Fitting a nanobody to Pseudomonas prophage PSSB64-02

The site on this target, a protein from the Pseudomonas prophage PSSB64-02, poses a mixed chemical problem. Its helices present hydrophobic side chains among glutamines and acidic residues, so a binder has to cover greasy surface while leaving the polar groups either paired or in water.

The target sequence is: MTLHQATIDEARDCARLFRLGRDIEGALKMVELIDRSMPLLGEMSAVDQAKGAQVLGEILACQERQDWIGLADWLEVEFVELF

The starting nanobody (VHH) is: EVQLVESGGGLVQPGGSLRLSCAASGFTFMFRGMSWVRQAPGKGLEWIGRIRILGTTEYNPSLKSLVTISRDNSKNTLYLQMNSLRAEDTATYYCAREPPFDLFPPPNPLDALDYWGQGTTVTVSS

Folding the sequences together gives this model.
Amino acid sequence: MTLHQATIDEARDCARLFRLGRDIEGALKMVELIDRSMPLLGEMSAVDQAKGAQVLGEILACQERQDWIGLADWLEVEFVELF
Amino acid sequence: EVQLVESGGGLVQPGGSLRLSCAASGFTFMFRGMSWVRQAPGKGLEWIGRIRILGTTEYNPSLKSLVTISRDNSKNTLYLQMNSLRAEDTATYYCAREPPFDLFPPPNPLDALDYWGQGTTVTVSS
Repeated sequence: MTLHQATIDEARDCARLFRLGRDIEGALKMVELIDRSMPLLGEMSAVDQAKGAQVLGEILACQERQDWIGLADWLEVEFVELF
Repeated sequence: EVQLVESGGGLVQPGGSLRLSCAASGFTFMFRGMSWVRQAPGKGLEWIGRIRILGTTEYNPSLKSLVTISRDNSKNTLYLQMNSLRAEDTATYYCAREPPFDLFPPPNPLDALDYWGQGTTVTVSS
């Protein structure tokens, strides 16, 4: 399993937890996911980094609004597309 | 090596304006939210405000009419615009970096900041 595919799988697992209402477990998993993802995003082209920043910013906006379903949507649709 | 270097401080007359800059290096600037903080002589640290990855801002309510925070990701630079300055705005001004992601931010925003610049001094004097 490639590092990119593992990241995609983890994002989907994290989204699943949020959709199940397991917000604390989802949140803890998402912290680890984002921490591991940043070096991968940082090595991408300038165009892909800008897209990554946009997606990360939207995920953080969802968290601030406590929009866990929106956050799950961003993770399993837009975040996975970065990889 | 992470670096945050503030500049643009100096002497300004009451009622004047000043724009501070913070040059960032050693990390991917566009992936991080950023804050401005100040410390008046003999006083504690006062959080001024923050700017998020997508550019939305949040300000200390007591300073909201005085300040505007902006960023230029192409130049890895954070800005603080200050207007209608008063003697009580005399302080050392610091830029600081927010953690990459924090689901449980502390009640005091100063406690979340993970790297600080060395500061630039603003003196407001007639």

Numbering runs sequentially along each chain, with no antibody scheme. All structures and binding effects here are computed predictions, and none has been measured.

At the start, binder M30 and F31 in CDR1 lie against target Q49 and A53. In CDR2, I53 and L54 meet over target G57, while R50 and R52 form salt bridges with target E64. In CDR3, F101 and L103 cover the surface around target V31. Each mutant is made from, and compared with, the best design so far, called the working design.

1. The I53V and L54P double mutant should, by prediction, bind far less tightly than the starting design. The original pair covers target A53, Q54, G57 and E58, and the mutant cannot be placed reliably. Proline may distort CDR2, but the two replacements cannot be separated here.

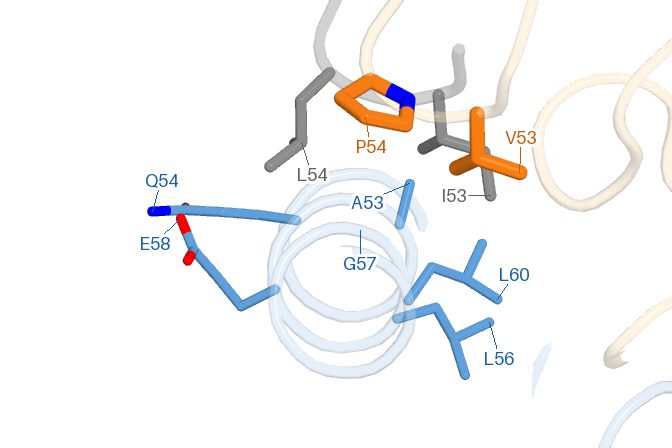
I53V and L54P near target A53, Q54, G57 and E58, with old side chains gray, new ones orange and target residues blue. The close-ups each come from a single predicted structure, whose polar contacts are dashed; only those that persist from model to model count as bonds in the text.

2. With L54I, the binder's hold is expected to loosen. Leucine rests on target Q54, G57 and E58, whereas isoleucine gives no dependable pose. The two are the same size, so branching next to the backbone probably fits this spot less well.

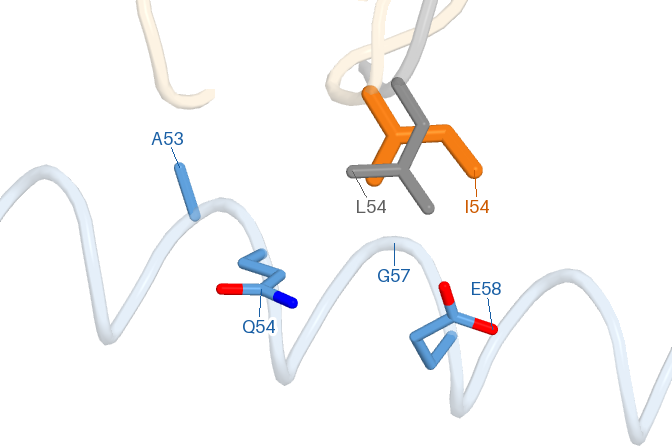
L54I beside target Q54, G57 and E58.

3. Combining L54P with D102F brings a predicted loss of affinity. Proline only grazes target G57, binder I53 trades target A53 for L56, and binder R50 loses its salt bridge. F102 gains a backbone hydrogen bond to target Q63. The damage seems centred on CDR2, although neither replacement is tested alone.

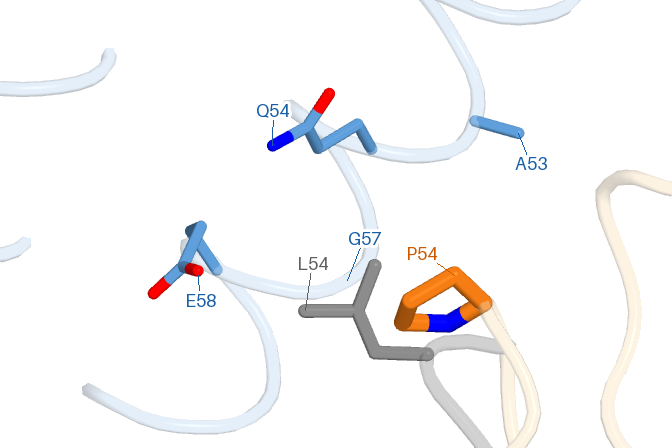
L54P beside target Q54, G57 and E58.

4. Predicted binding after I53Y is far weaker. Isoleucine lies on target A53 and G57, and with tyrosine no convincing complex emerges. Alanine and glycine let the helix come very close, probably too close to admit a ring.

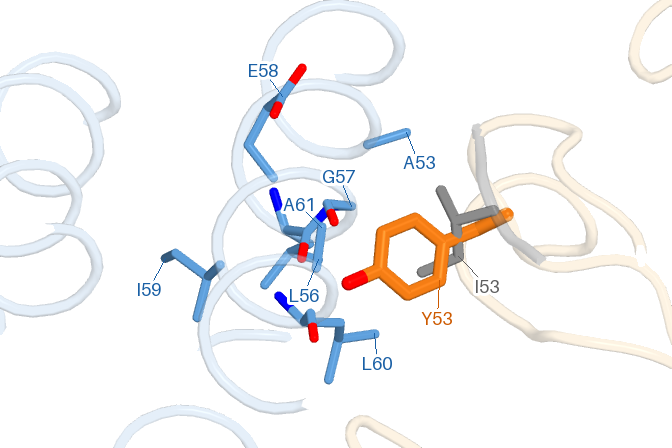
I53Y laid onto the earlier design's pose, near target A53, L56, G57 and L60.

5. The F29I and D102F mutant should bind more tightly in the model. Binder position 29 makes no steady contact before or after. Where D102 only brushes target Q63, F102 hydrogen-bonds to it through the backbone, and binder I53 and P100 gain packing on target L60 and I34, respectively. Shedding a charge beside hydrophobic surface may help, but the credit belongs to the pair, and both enter the working design.

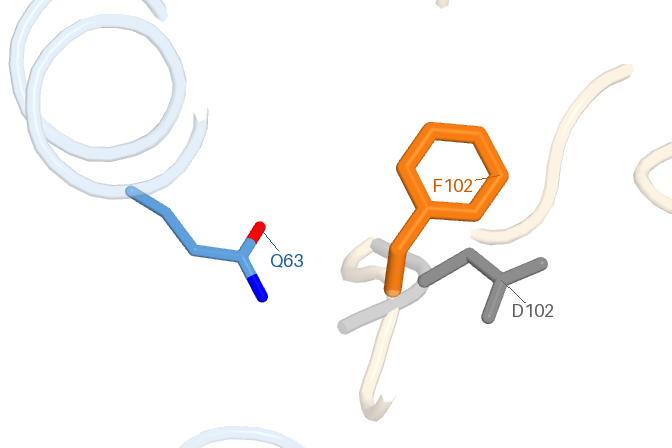
D102F beside target Q63.

6. With T56G, the binder's hold is predicted to tighten. Neither residue steadily touches the target, yet binder R32 gains a salt bridge to target D35 and packing on M38. Binder I53 also reaches target L56, while L103 leaves target L28. Glycine may let CDR2 settle differently, and it is carried forward.

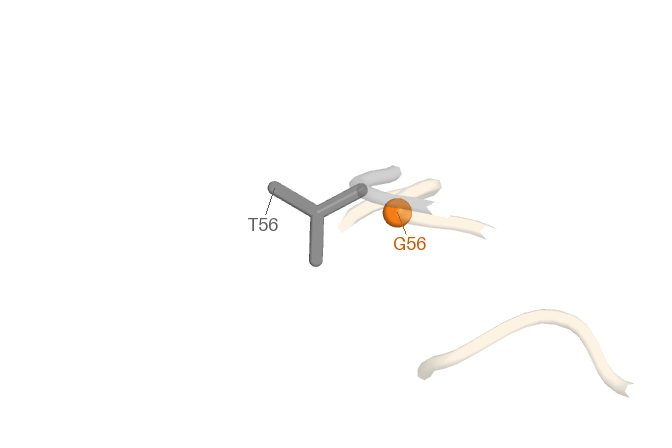
T56G, with no target residue close enough to draw.

7. I53L brings a large predicted loss of affinity. Leucine keeps target L56, G57 and L60 but gives up A53. Farther off, binder R32, F101 and L103 lose target M38, F18 and D23, respectively, although F101 gains V31. Moving the branch point outward seems to disturb how the whole binder sits.

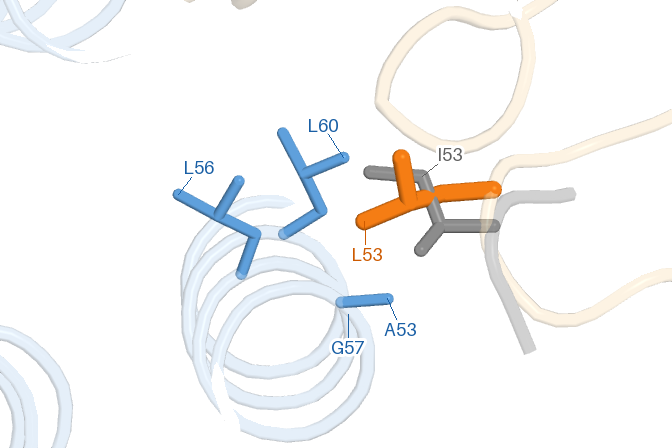
I53L among target A53, L56, G57 and L60.

8. Modelled binding after F101M is much weaker. The phenyl ring occupies a pocket lined by target F18, A27, M30, I34, L60, Q63 and L71. Methionine keeps only target M30 and Q63 and adds V31. A flexible hydrophobic chain is apparently a poor substitute for a broad, rigid ring.

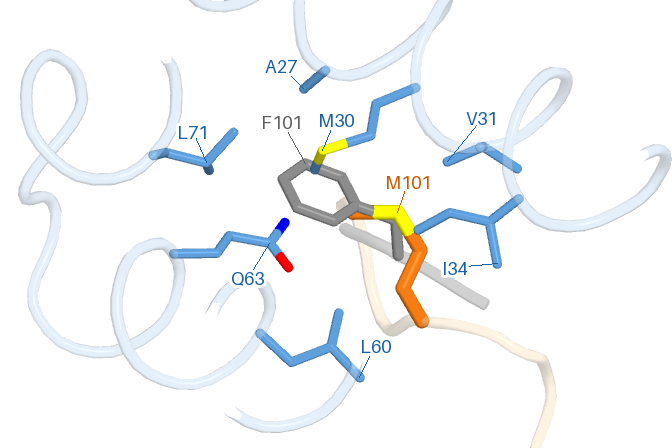
F101M among target A27, M30, V31, I34, L60, Q63 and L71.

9. The F101V and F104P mutant is expected to bind far less tightly than the working design. It removes both the pocket ring and the ring lying on target Q66, and its placement is uncertain. Lost packing and a constrained CDR3 backbone could each contribute.

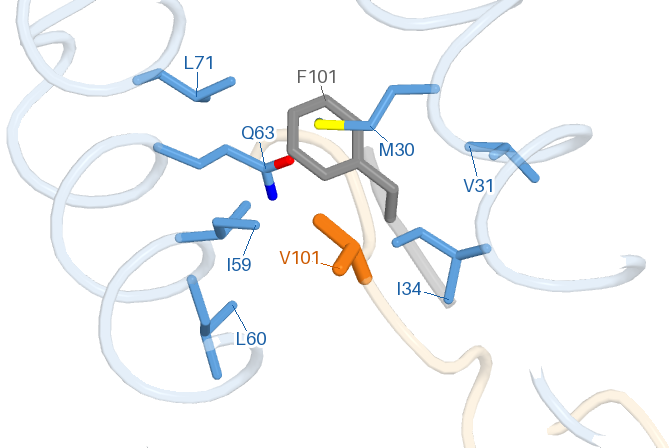
F101V near target M30, I34, L60 and Q63.

10. With I53V alone, the computed hold tightens. Valine keeps isoleucine's contacts with target A53, L56, G57 and L60, and binder F101 now reaches target W68. Trimming one carbon while keeping the beta branch may allow closer seating. Valine joins the working design, and suspicion for the first mutant falls on its proline, though the background differs.

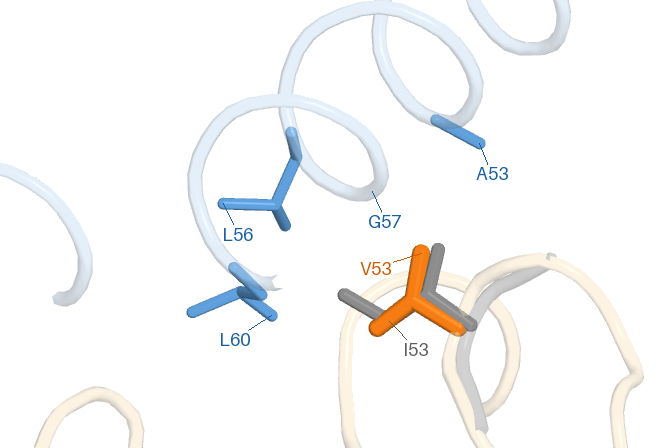
I53V among target A53, L56, G57 and L60.

11. F101V by itself gives a steep drop in predicted affinity. Valine touches target V31, I34 and L60 but misses the rest of the pocket, including F18, W68 and L71, and binder R50 loses its salt bridge. The side chain looks too short to fill the space.

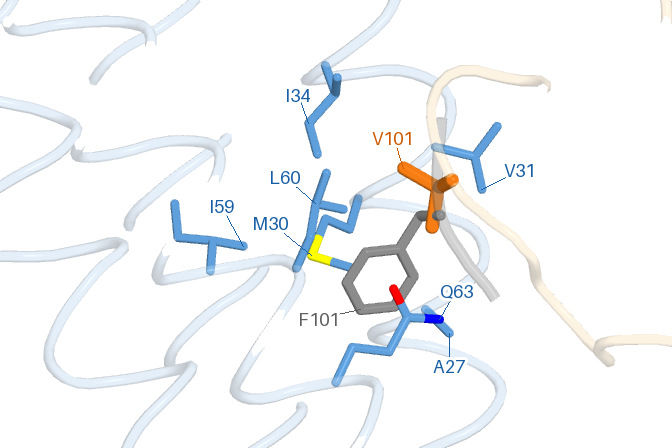
F101V near target V31, I34, L60 and Q63.

12. Binding after P100R is computed to be far weaker. Proline lies against target V31 and I34, whereas arginine pairs with target D35. The pose shifts, bringing binder T28 and F31 onto target G42 and breaking the salt bridges of binder R32 and R50. The new ion pair apparently cannot repay what it displaces.

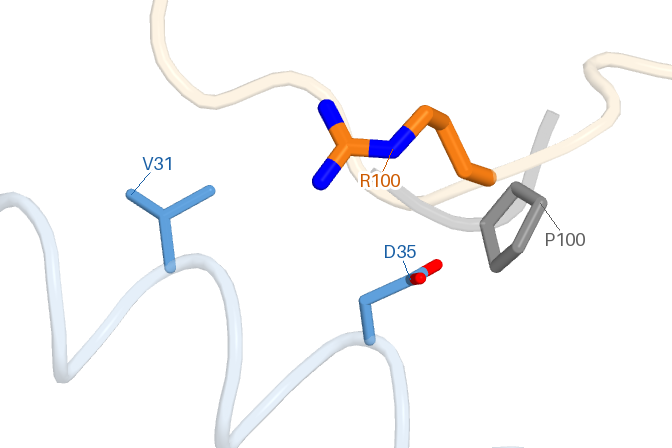
P100R near target V31 and D35, with the old binder laid onto the new pose.

13. The binder's M30W mutant should, by prediction, bind much less tightly. Methionine lies along target Q49 and A53, and tryptophan yields no trustworthy pose. A rigid indole may be too bulky against this face of the helix.

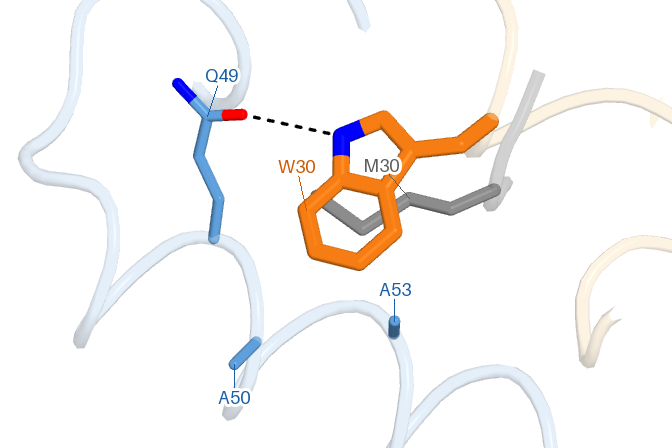
Binder M30W beside target Q49, A50 and A53.

14. With V53W, the hold is expected to loosen greatly. Valine's fit against target A53, L56, G57 and L60 gives way to an ill-defined complex. As with tyrosine, lack of room is the likely cause.

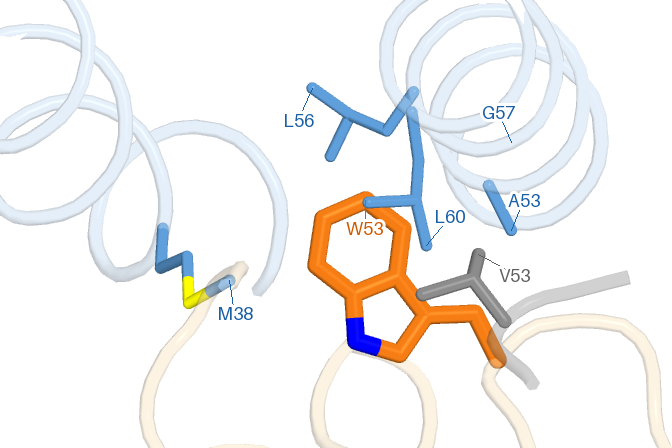
V53W among target M38, A53, L56, G57 and L60.

15. F101S carries a large predicted cost in affinity. The ring's pocket contacts have no reliable counterpart, because the mutant cannot be positioned with confidence. Small, polar serine presumably leaves the hydrophobic lining uncovered.

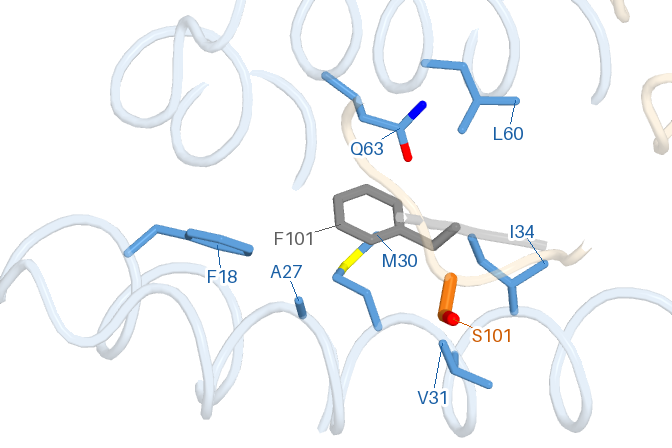
F101S laid onto the earlier design's pose, near target F18, M30, I34 and L60.

16. Predicted binding after P100D is much weaker. Aspartate loses target I34 and only skims V31, while binder R32 lets go of target D35 and F101 of target F18. A carboxylate probably suits neither the greasy patch nor the nearby acid. Since both charges fare badly, proline's nonpolar ring or its backbone restraint seems to matter.

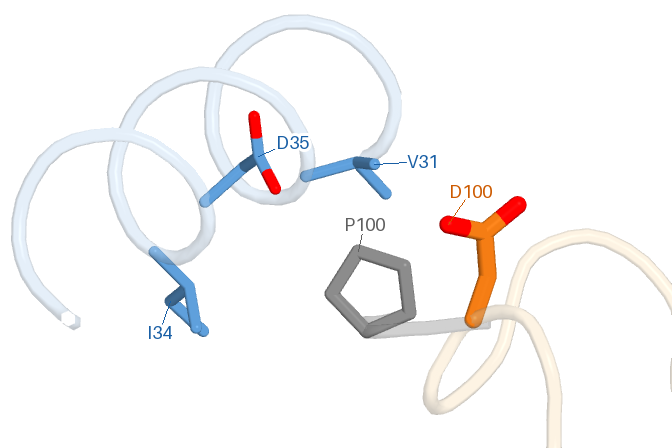
P100D beside target V31, I34 and D35.

17. The binder's M30Y mutant should bind far less tightly in the model. Methionine's packing on target Q49 and A53 again gives way to an uncertain pose. Together with tryptophan, this suggests a preference for a slender, flexible side chain.

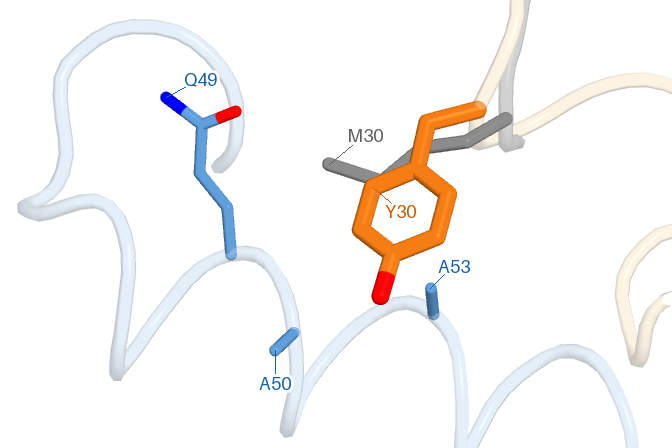
Binder M30Y beside target Q49, A50 and A53.

18. With R52G, the predicted hold loosens. Arginine both leans on target E64 and pairs with its charge, while glycine makes no lasting contact. Binder R50 also loses its bridge to E64, and binder M30 leaves target A53, so R52 may help position its neighbours.

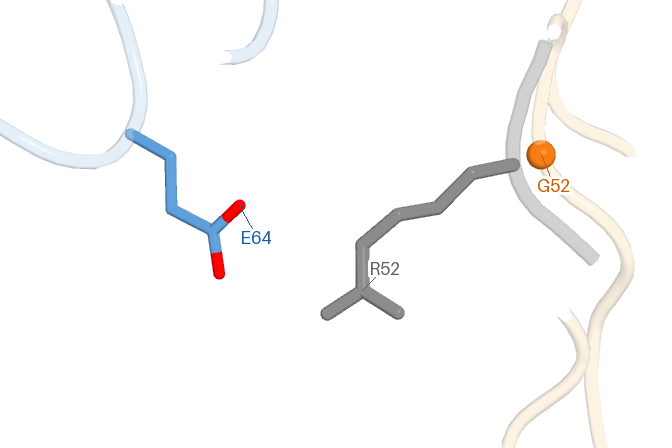
R52G beside target E64.

19. F31V brings a heavy loss of predicted affinity. Phenylalanine spans target M38, L41, Q49, A53 and L56, and valine gives no well-defined complex. It probably lacks the reach to cover this hydrophobic surface.

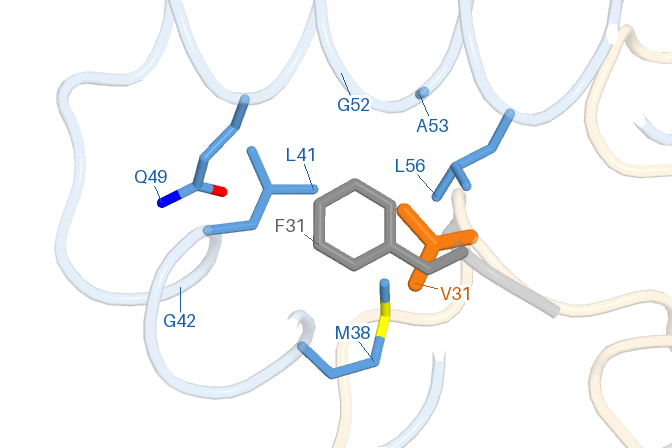
F31V among target M38, L41, Q49, A53 and L56.

The best design overall is mutant 10, which carries F29I, I53V, T56G and D102F. Its interface is modelled with confidence, and it is predicted to bind far better than the start.

Its sequence is: EVQLVESGGGLVQPGGSLRLSCAASGFTIMFRGMSWVRQAPGKGLEWIGRIRVLGGTEYNPSLKSLVTISRDNSKNTLYLQMNSLRAEDTATYYCAREPPFFLFPPPNPLDALDYWGQGTTVTVSS

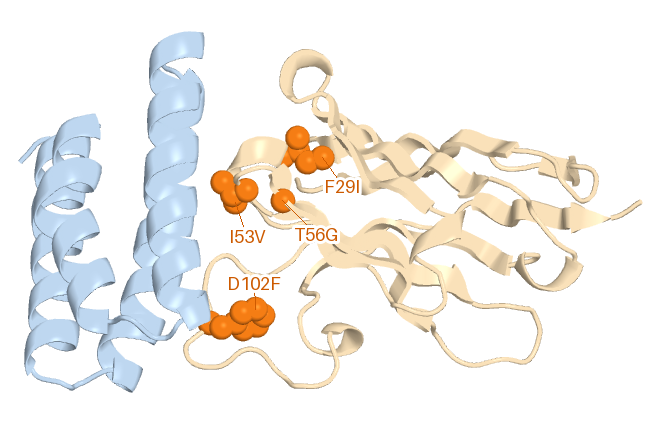
The whole final complex, with the target pale blue, the binder pale orange and the side chains that differ from the start as orange spheres.

The predictions favor a binder with two aromatic anchors: F101 in the pocket reaching target F18, W68 and L71, and F31 against target M38, L41 and L56. Binder position 53 does best with a compact, beta-branched residue, valine ahead of isoleucine. Binder M30, L54 and P100 supply the surrounding nonpolar packing, while R50 and R52 pair with target E64 and R32 with target D35. Glycine at binder position 56 appears to help indirectly, and I29 and F102 are supported only as a pair.

The models argue against shrinking either anchor, putting large rings at binder positions 30 or 53, charging position 100, placing proline at 54 or removing the arginine at 52. Even swapping leucine and isoleucine at 53 or 54 weakens predicted binding, so hydrophobic side chains for this site are best chosen by shape.